# Reading a minibinder's interface with SsrA-binding protein

The most distinctive residue at this site on SsrA-binding protein from Ehrlichia canis is a strand glycine, which has no side chain and leaves room among its bulkier neighbors. Around it lie aliphatic residues and many lysines and arginines. The binder is a helical miniprotein of 63 residues. All structures and outcomes here are computed, with no measured affinities behind them.

Target sequence: MDVIIENRKVRFNYFIIQEFDAGIVLIGSEVKSLRQRKVSIAEAYVTEKNMELWLCNLHISEYNHASTKNHNPTRPRKLLLRKKQIYKISGNIKNDGFTVVPLSLYFNEKGLAKAKIVIVKGKKLHDKRETIKTRDWNREKSRVLRGN

Starting binder: DEERRRRREQELEEALNIIRFFREEAEEAEENGQDGEEALAEYDDPSTLREALRILEEWLREQ

Co-folded model of the target and the binder:
Amino acid sequence: MDVIIENRKVRFNYFIIQEFDAGIVLIGSEVKSLRQRKVSIAEAYVTEKNMELWLCNLHISEYNHASTKNHNPTRPRKLLLRKKQIYKISGNIKNDGFTVVPLSLYFNEKGLAKAKIVIVKGKKLHDKRETIKTRDWNREKSRVLRGN
Amino acid sequence: DEERRRRREQELEEALNIIRFFREEAEEAEENGQDGEEALAEYDDPSTLREALRILEEWLREQ
Repeated sequence: MDVIIENRKVRFNYFIIQEFDAGIVLIGSEVKSLRQRKVSIAEAYVTEKNMELWLCNLHISEYNHASTKNHNPTRPRKLLLRKKQIYKISGNIKNDGFTVVPLSLYFNEKGLAKAKIVIVKGKKLHDKRETIKTRDWNREKSRVLRGN
Repeated sequence: DEERRRRREQELEEALNIIRFFREEAEEAEENGQDGEEALAEYDDPSTLREALRILEEWLREQ
């Protein structure tokens, strides 16, 4: 395992609930930039669209030696996961207080780029009032989910 | 024209990465005594692999 980048804010700001290893759909210029570690992960997050998971706001710099069109640095990138993992992650994306973010990117032993994604819960909310608490939180969640 | 060719090459690279991922998943399953095709069926999107294969086939036909 060859770690490309870690999102240090995640462990500092969140409790990690569960981790998943996912494939990432990349093109060659992106892979080359990742080998040079020209990537920013701090603002990246995972979203669900049409039963697919997408890694968004991952910035992979353009590869400056490319002879042709490069990639859009922040294009959404599809994640490759098993159905059960997608259902679990999607359900948690919709839960109040939970977020899904990439913890790290790495090359596996066969040279494939992969992402370690995590379901997380905010640490500081804590104090906040545990309080606030399940009751108030549930009420706010209901409003958001209804879309009104 | 050159721009169109380069977009097709990018699309092919993306398709090949998808194919490699699923090939490795199937091979790992078979090393563990499982049917590789059944292991792939556990993935959310069999159409992802099919589309990647379609792209590769189309590219090969044009070569």

The binder's first helix runs along target residues G23 to G28 and reaches K110 and L112, while the loop after its second helix meets the target from L81 to I86. Every substitution is in the binder, and each mutant is compared with the template, meaning the best design so far.

## 1. N17W and E42Y

Binder N17, in the first helix, hydrogen bonds to the backbone of target L26. E42, in the second, forms a salt bridge with target R82 and a backbone hydrogen bond with K83.

Predicted stability is about the same, so the template stays. W17 bonds to the target's I24 backbone and spreads over V25, L26, L112 and A113. Y42 keeps the backbone bond and leans on R82. The added surface may offset the lost salt bridge.

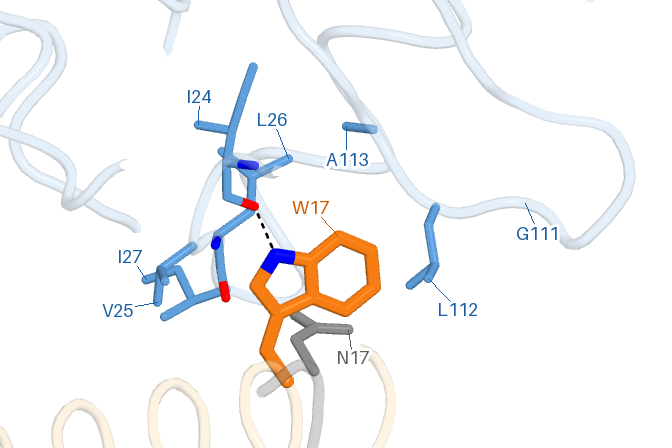
N17W beside target I24, V25, L26 and L112, with the old side chain gray, the new one orange and target residues blue. In every panel, a dashed line is a polar contact in that particular model; the text goes by what most predictions agree on, which may be fewer bonds.

## 2. E3D and R20H

Both are in the first helix, where E3 has no lasting target contact and R20 rests against target L112.

The modelled complex is essentially as stable as before, and neither is kept. D3 stays unengaged and H20 still meets L112, a contact that probably has little use for arginine's charge.

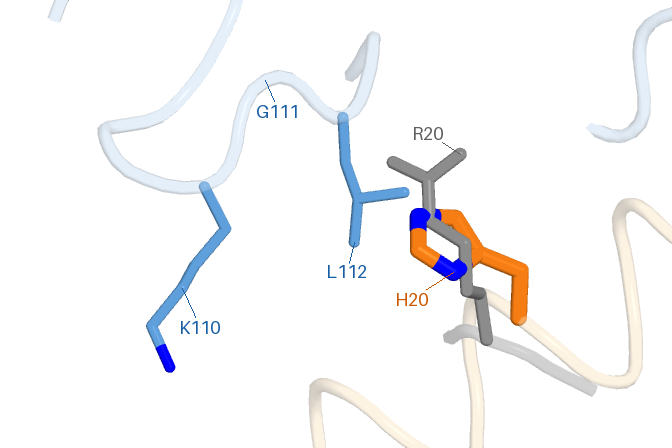
R20H with target K110, G111 and L112.

## 3. I18E

Binder I18, in the first helix, lies against target V25.

This substitution leaves predicted stability roughly unchanged and is not retained. E18 still touches V25, reaches target L80 and forms a salt bridge with K78. That pairing may just repay the cost of bringing a charge onto a hydrophobic surface.

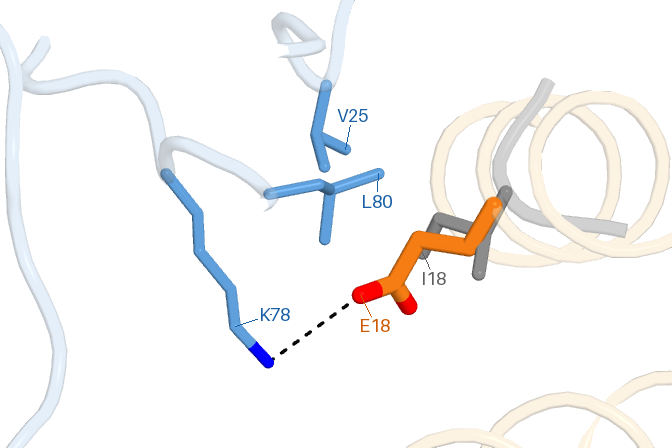
I18E with target V25, K78 and L80.

## 4. F21L and D45E

Binder F21, in the first helix, covers target G23 and L80. D45, in the third helix, sits near the like charge of target E52.

The pair is predicted to destabilize the complex and is discarded. No reliable binding arrangement emerges, so the new contacts are unknown. Leucine may fill the space over the glycine less well than a flat ring, although D45E could also contribute.

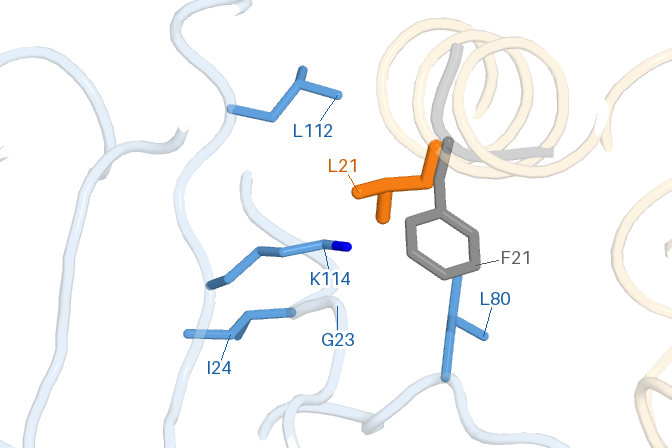
F21L with target G23, L80, L112 and K114.

## 5. E13S and F22E

In the first helix, E13 lies along target I27 and hydrogen bonds to the G28 backbone. F22 makes no regular contact with the target.

Destabilization is predicted, with no dependable placement of the binder, and the template stands. Serine may be too short to reach G28, or a charge replacing F22 may disturb the binder's own fold.

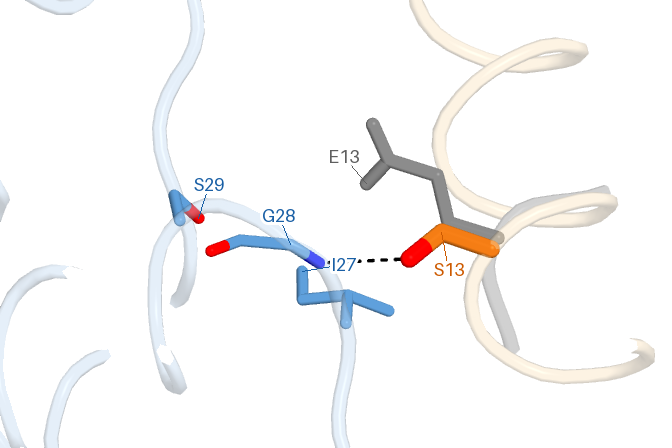
E13S with target I27, G28 and S29.

## 6. E27Q and Y43E

Binder E27, in the first helix, only grazes target K110. Y43, in the loop, rests on target L81 and R82.

Together these are predicted to destabilize the complex, and both are dropped. The binder's position becomes uncertain. Losing the tyrosine's broad surface seems the likelier cause, since E27 has so little contact here, but the effects are not separated.

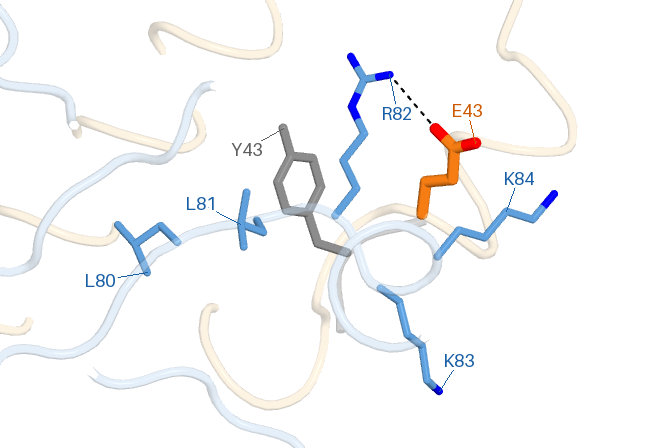
Y43E with target L81, R82 and K83.

## 7. E24D and P46E

Binder E24, in the first helix, contacts target K110 and L112. P46, in the third, has no steady partner on the target.

This mutant is predicted to stabilize the complex and becomes the template. D24 touches the same residues and E46 remains unengaged, so the contacts do not explain the gain. The shorter acid might sit better beside K110, or replacing proline might relax the third helix.

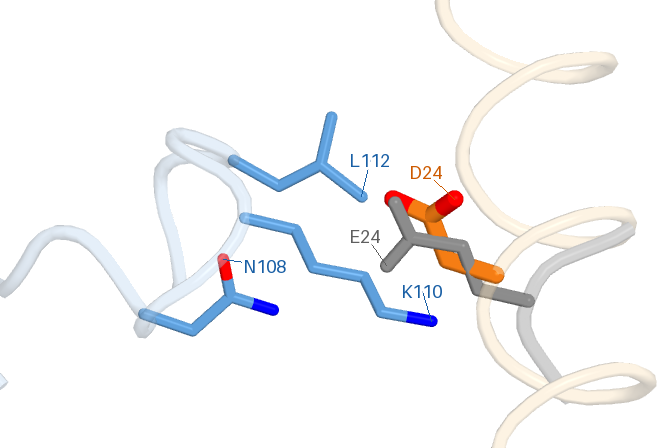
E24D with target N108, K110 and L112.

## 8. N17S

Binder N17 still holds its hydrogen bond to the backbone of target L26.

Serine here is predicted to stabilize the complex greatly, and it is carried forward. S17 keeps that bond and nestles against target V25. Elsewhere, binder E31 gains a salt bridge with target K110, while E14 leaves I27.

A compact polar group may let the helix settle more favorably while still satisfying the target backbone. Simple crowding is an incomplete explanation, because tryptophan was accommodated in mutant 1, with a different backbone partner.

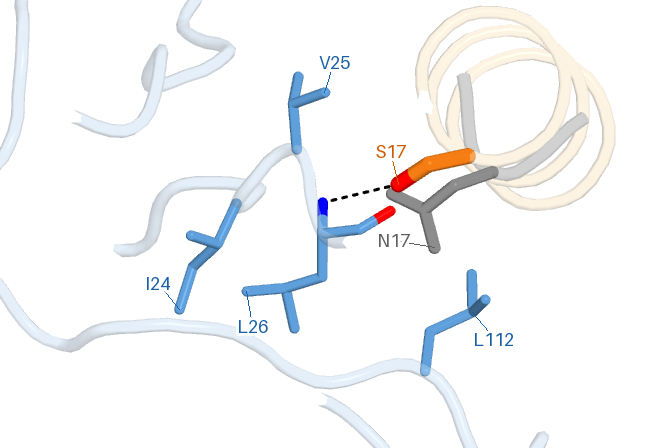
N17S with target I24, V25 and L26.

## 9. R6E

Binder R6, early in the first helix, just brushes target T68.

Reversing its charge makes no appreciable difference to predicted stability, so arginine stays. E6 has no persistent contact, suggesting that this position is too peripheral for its charge to matter much.

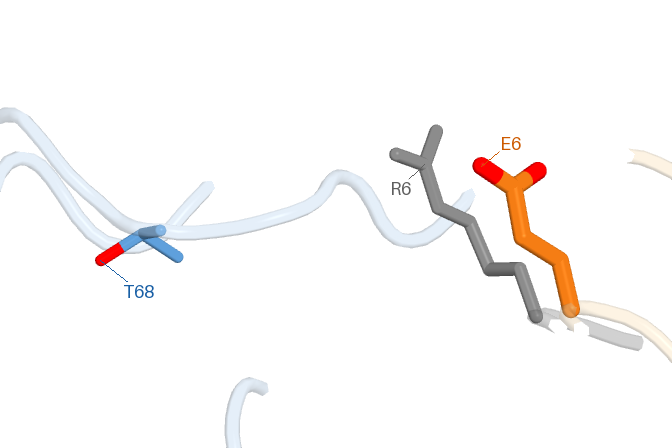
R6E with target T68.

## 10. S17G and E27N

Binder S17 touches target V25 and bonds to the L26 backbone. In this template, binder E27 forms a salt bridge with target K110.

A large destabilization is predicted, and the template is retained. G17 loses its contacts and N27 only skims K110. Binder D24 also loses a hydrogen bond to target N108, and both D24 and E31 lose their salt bridges to K110. New contacts, including binder E14 with target I27, apparently cannot compensate. Glycine's low helix propensity and the missing negative charge could each be responsible.

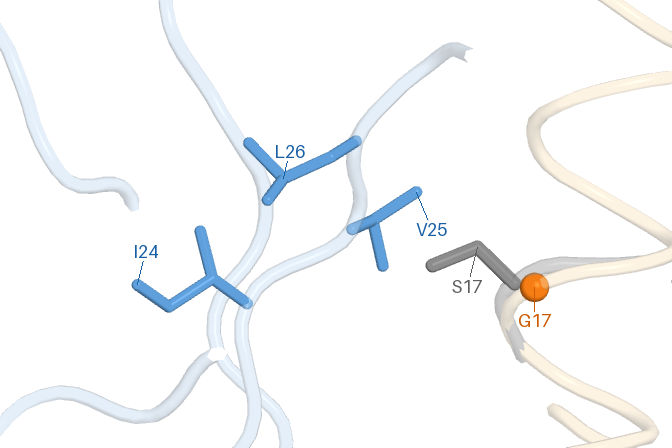
S17G with target I24, V25 and L26.

## 11. E9R and R20L

These first-helix residues make only glancing contacts, E9 with target K69 and R20 with target L112.

The prediction is effectively neutral, and neither is adopted. R9 lies against K69, so added contact may be cancelled by repulsion between positive charges. L20 meets L112 as lightly as arginine did, probably burying little extra surface.

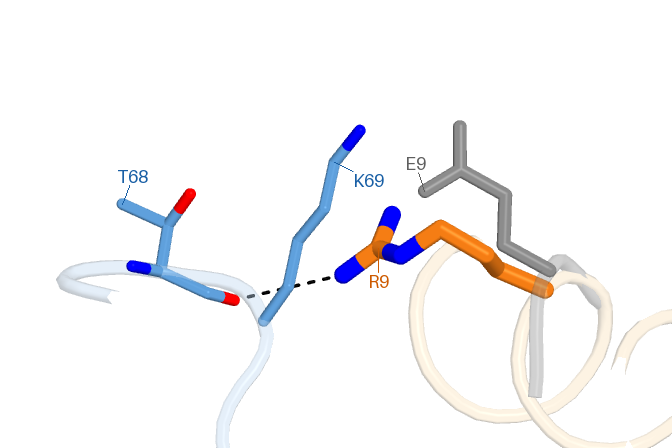
E9R with target T68 and K69.

## 12. D44W and D45I

Binder D44, in the loop, now makes only faint contact with target K83. Neighboring D45 has no consistent target contact.

Stabilization is predicted, and both substitutions enter the template. W44 lies against target K83 and Y87, where an indole can cover the lysine's aliphatic stem and meet the aromatic ring. I45 stays unengaged. The contacts point toward tryptophan, though removing an acid once close to target E52 could help too.

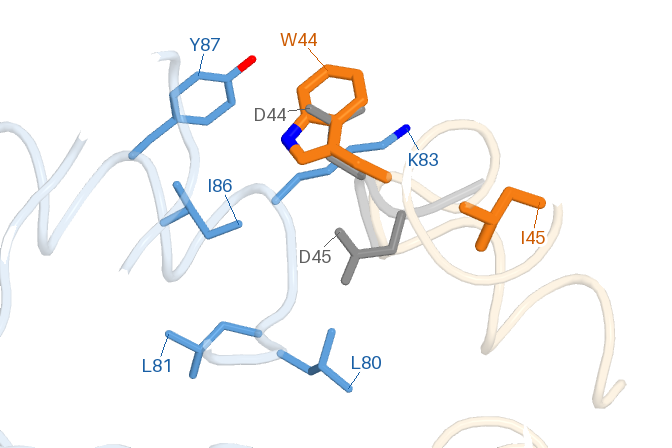
D44W and D45I with target L81, K83, I86 and Y87.

## 13. E25D and E28Y

In the first helix, E25 forms salt bridges with target R82 and K114, and E28 is at the fringe of target K110.

This combination is predicted to destabilize the complex strongly and is set aside. D25 scarcely reaches R82, the bridges are gone, and Y28 finds no lasting partner. Aspartate keeps the charge but is a methylene shorter, so lost reach is a plausible cause, with E28Y's share unknown.

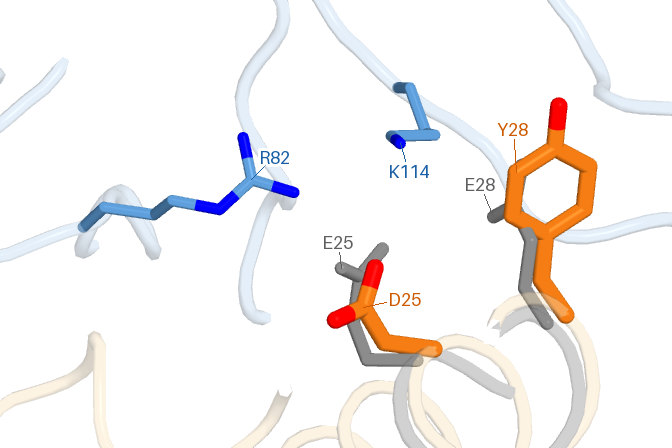
E25D and E28Y with target R82 and K114.

## 14. F21Q

The ring of binder F21 sits over target G23 and L80.

On its own, this substitution is predicted to destabilize the complex severely, so phenylalanine stays. The model no longer gives a trustworthy bound position. A flexible, polar amide is probably a poor replacement for a ring that covers both the glycine's exposed backbone and a leucine.

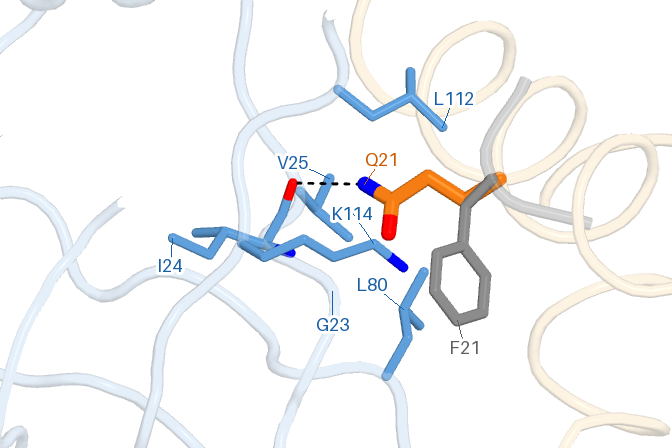
F21Q with target G23, V25 and L80.

## 15. E13Q and Y43V

Binder E13 contacts target I27 and the G28 backbone, while Y43 lies across target L81 and R82.

The complex is predicted to be heavily destabilized, with no well-defined docking, and both are rejected. Glutamine keeps the length but may accept a backbone hydrogen bond less strongly, and valine offers far less surface than tyrosine. Both positions also changed in earlier destabilized mutants, though never alone.

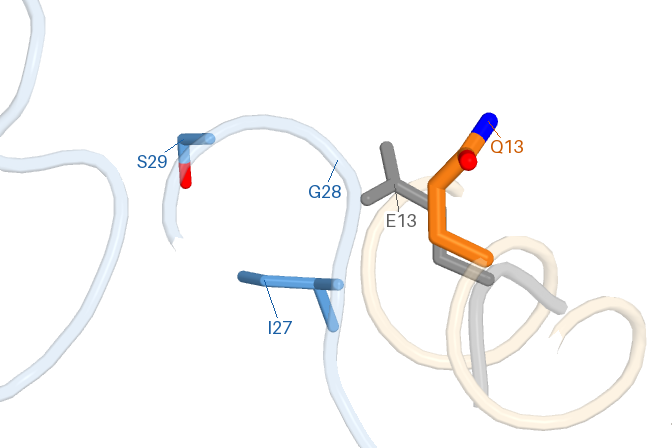
E13Q with target I27, G28 and S29.

## 16. E9T and F21M

Binder E9 lightly touches target K69, and F21 occupies its place over target G23 and L80.

The prediction is a sharp destabilization, leaving the template as it is. The binder cannot be placed with any certainty. Position 9 accepted a charge reversal earlier, so suspicion falls on F21M. Taken with leucine and glutamine, this suggests that the site needs a flat ring as well as hydrophobicity.

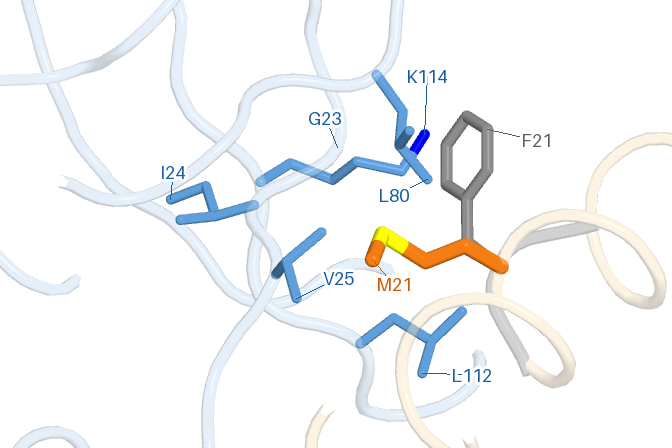
F21M with target G23, V25 and L80.

## 17. R20Q and W44E

Binder R20 has marginal contact with target L112, while W44 rests against target K83 and Y87.

These substitutions are predicted to destabilize the complex substantially and are not kept. Q20 remains marginal, and E44 keeps K83 but loses Y87. A hydrogen bond from binder T48 to target K78 returns, apparently without making up the difference. Since position 20 tolerated histidine and leucine, losing the indole is the likelier cause.

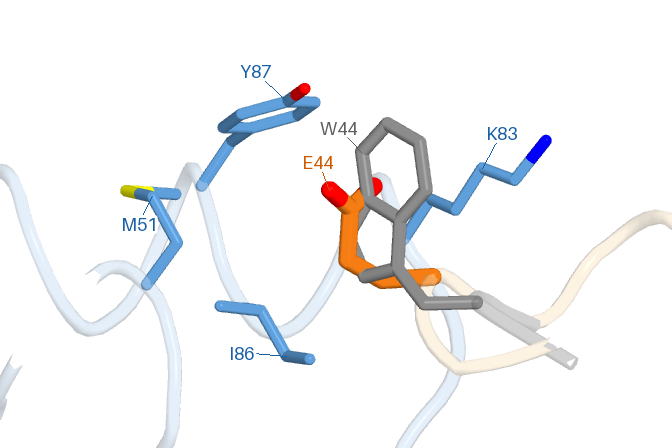
W44E with target K83, I86 and Y87.

## What this target wants from a binder

The best design is mutant 12, which carries N17S, E24D, D44W, D45I and P46E. Its complex is predicted to be far more stable than the starting one, with a confidently modelled interface.

Final binder: DEERRRRREQELEEALSIIRFFRDEAEEAEENGQDGEEALAEYWIESTLREALRILEEWLREQ

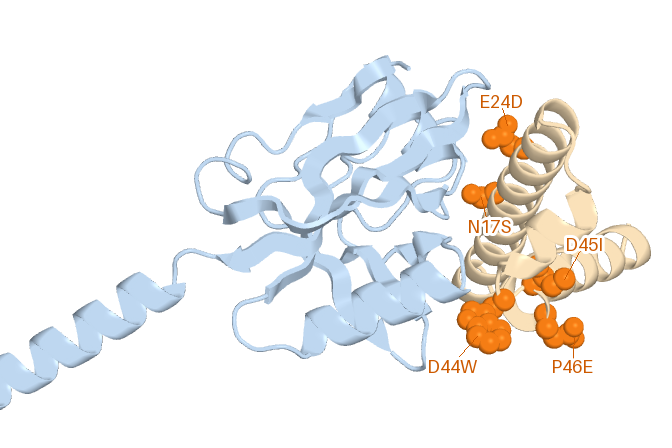
The final complex, with the target pale blue, the binder pale orange and side chains that differ from the start as orange spheres.

The predictions favor phenylalanine at binder position 21, over target G23 and L80, and serine at 17, against target V25 and the L26 backbone. These have the clearest support, because each position was changed alone.

Paired substitutions suggest keeping aromatic residues in the binder loop, with Y43 on target L81 and R82, and W44 on target K83 and Y87. They also support binder E13 at the target's G28 backbone and a full-length glutamate at 25, reaching target R82 and K114. In the final model, binder D24, E27 and E31 gather around target K110. Positions 3, 6, 9, 18 and 20 look more permissive.

The predictions argue against removing the rings at 21, 43 or 44, putting glycine at 17, shortening E25, or neutralizing E13 or E27. They also give little reward for extra contacts as such, so a well-fitted side chain looks more valuable here than one that simply touches more of the target.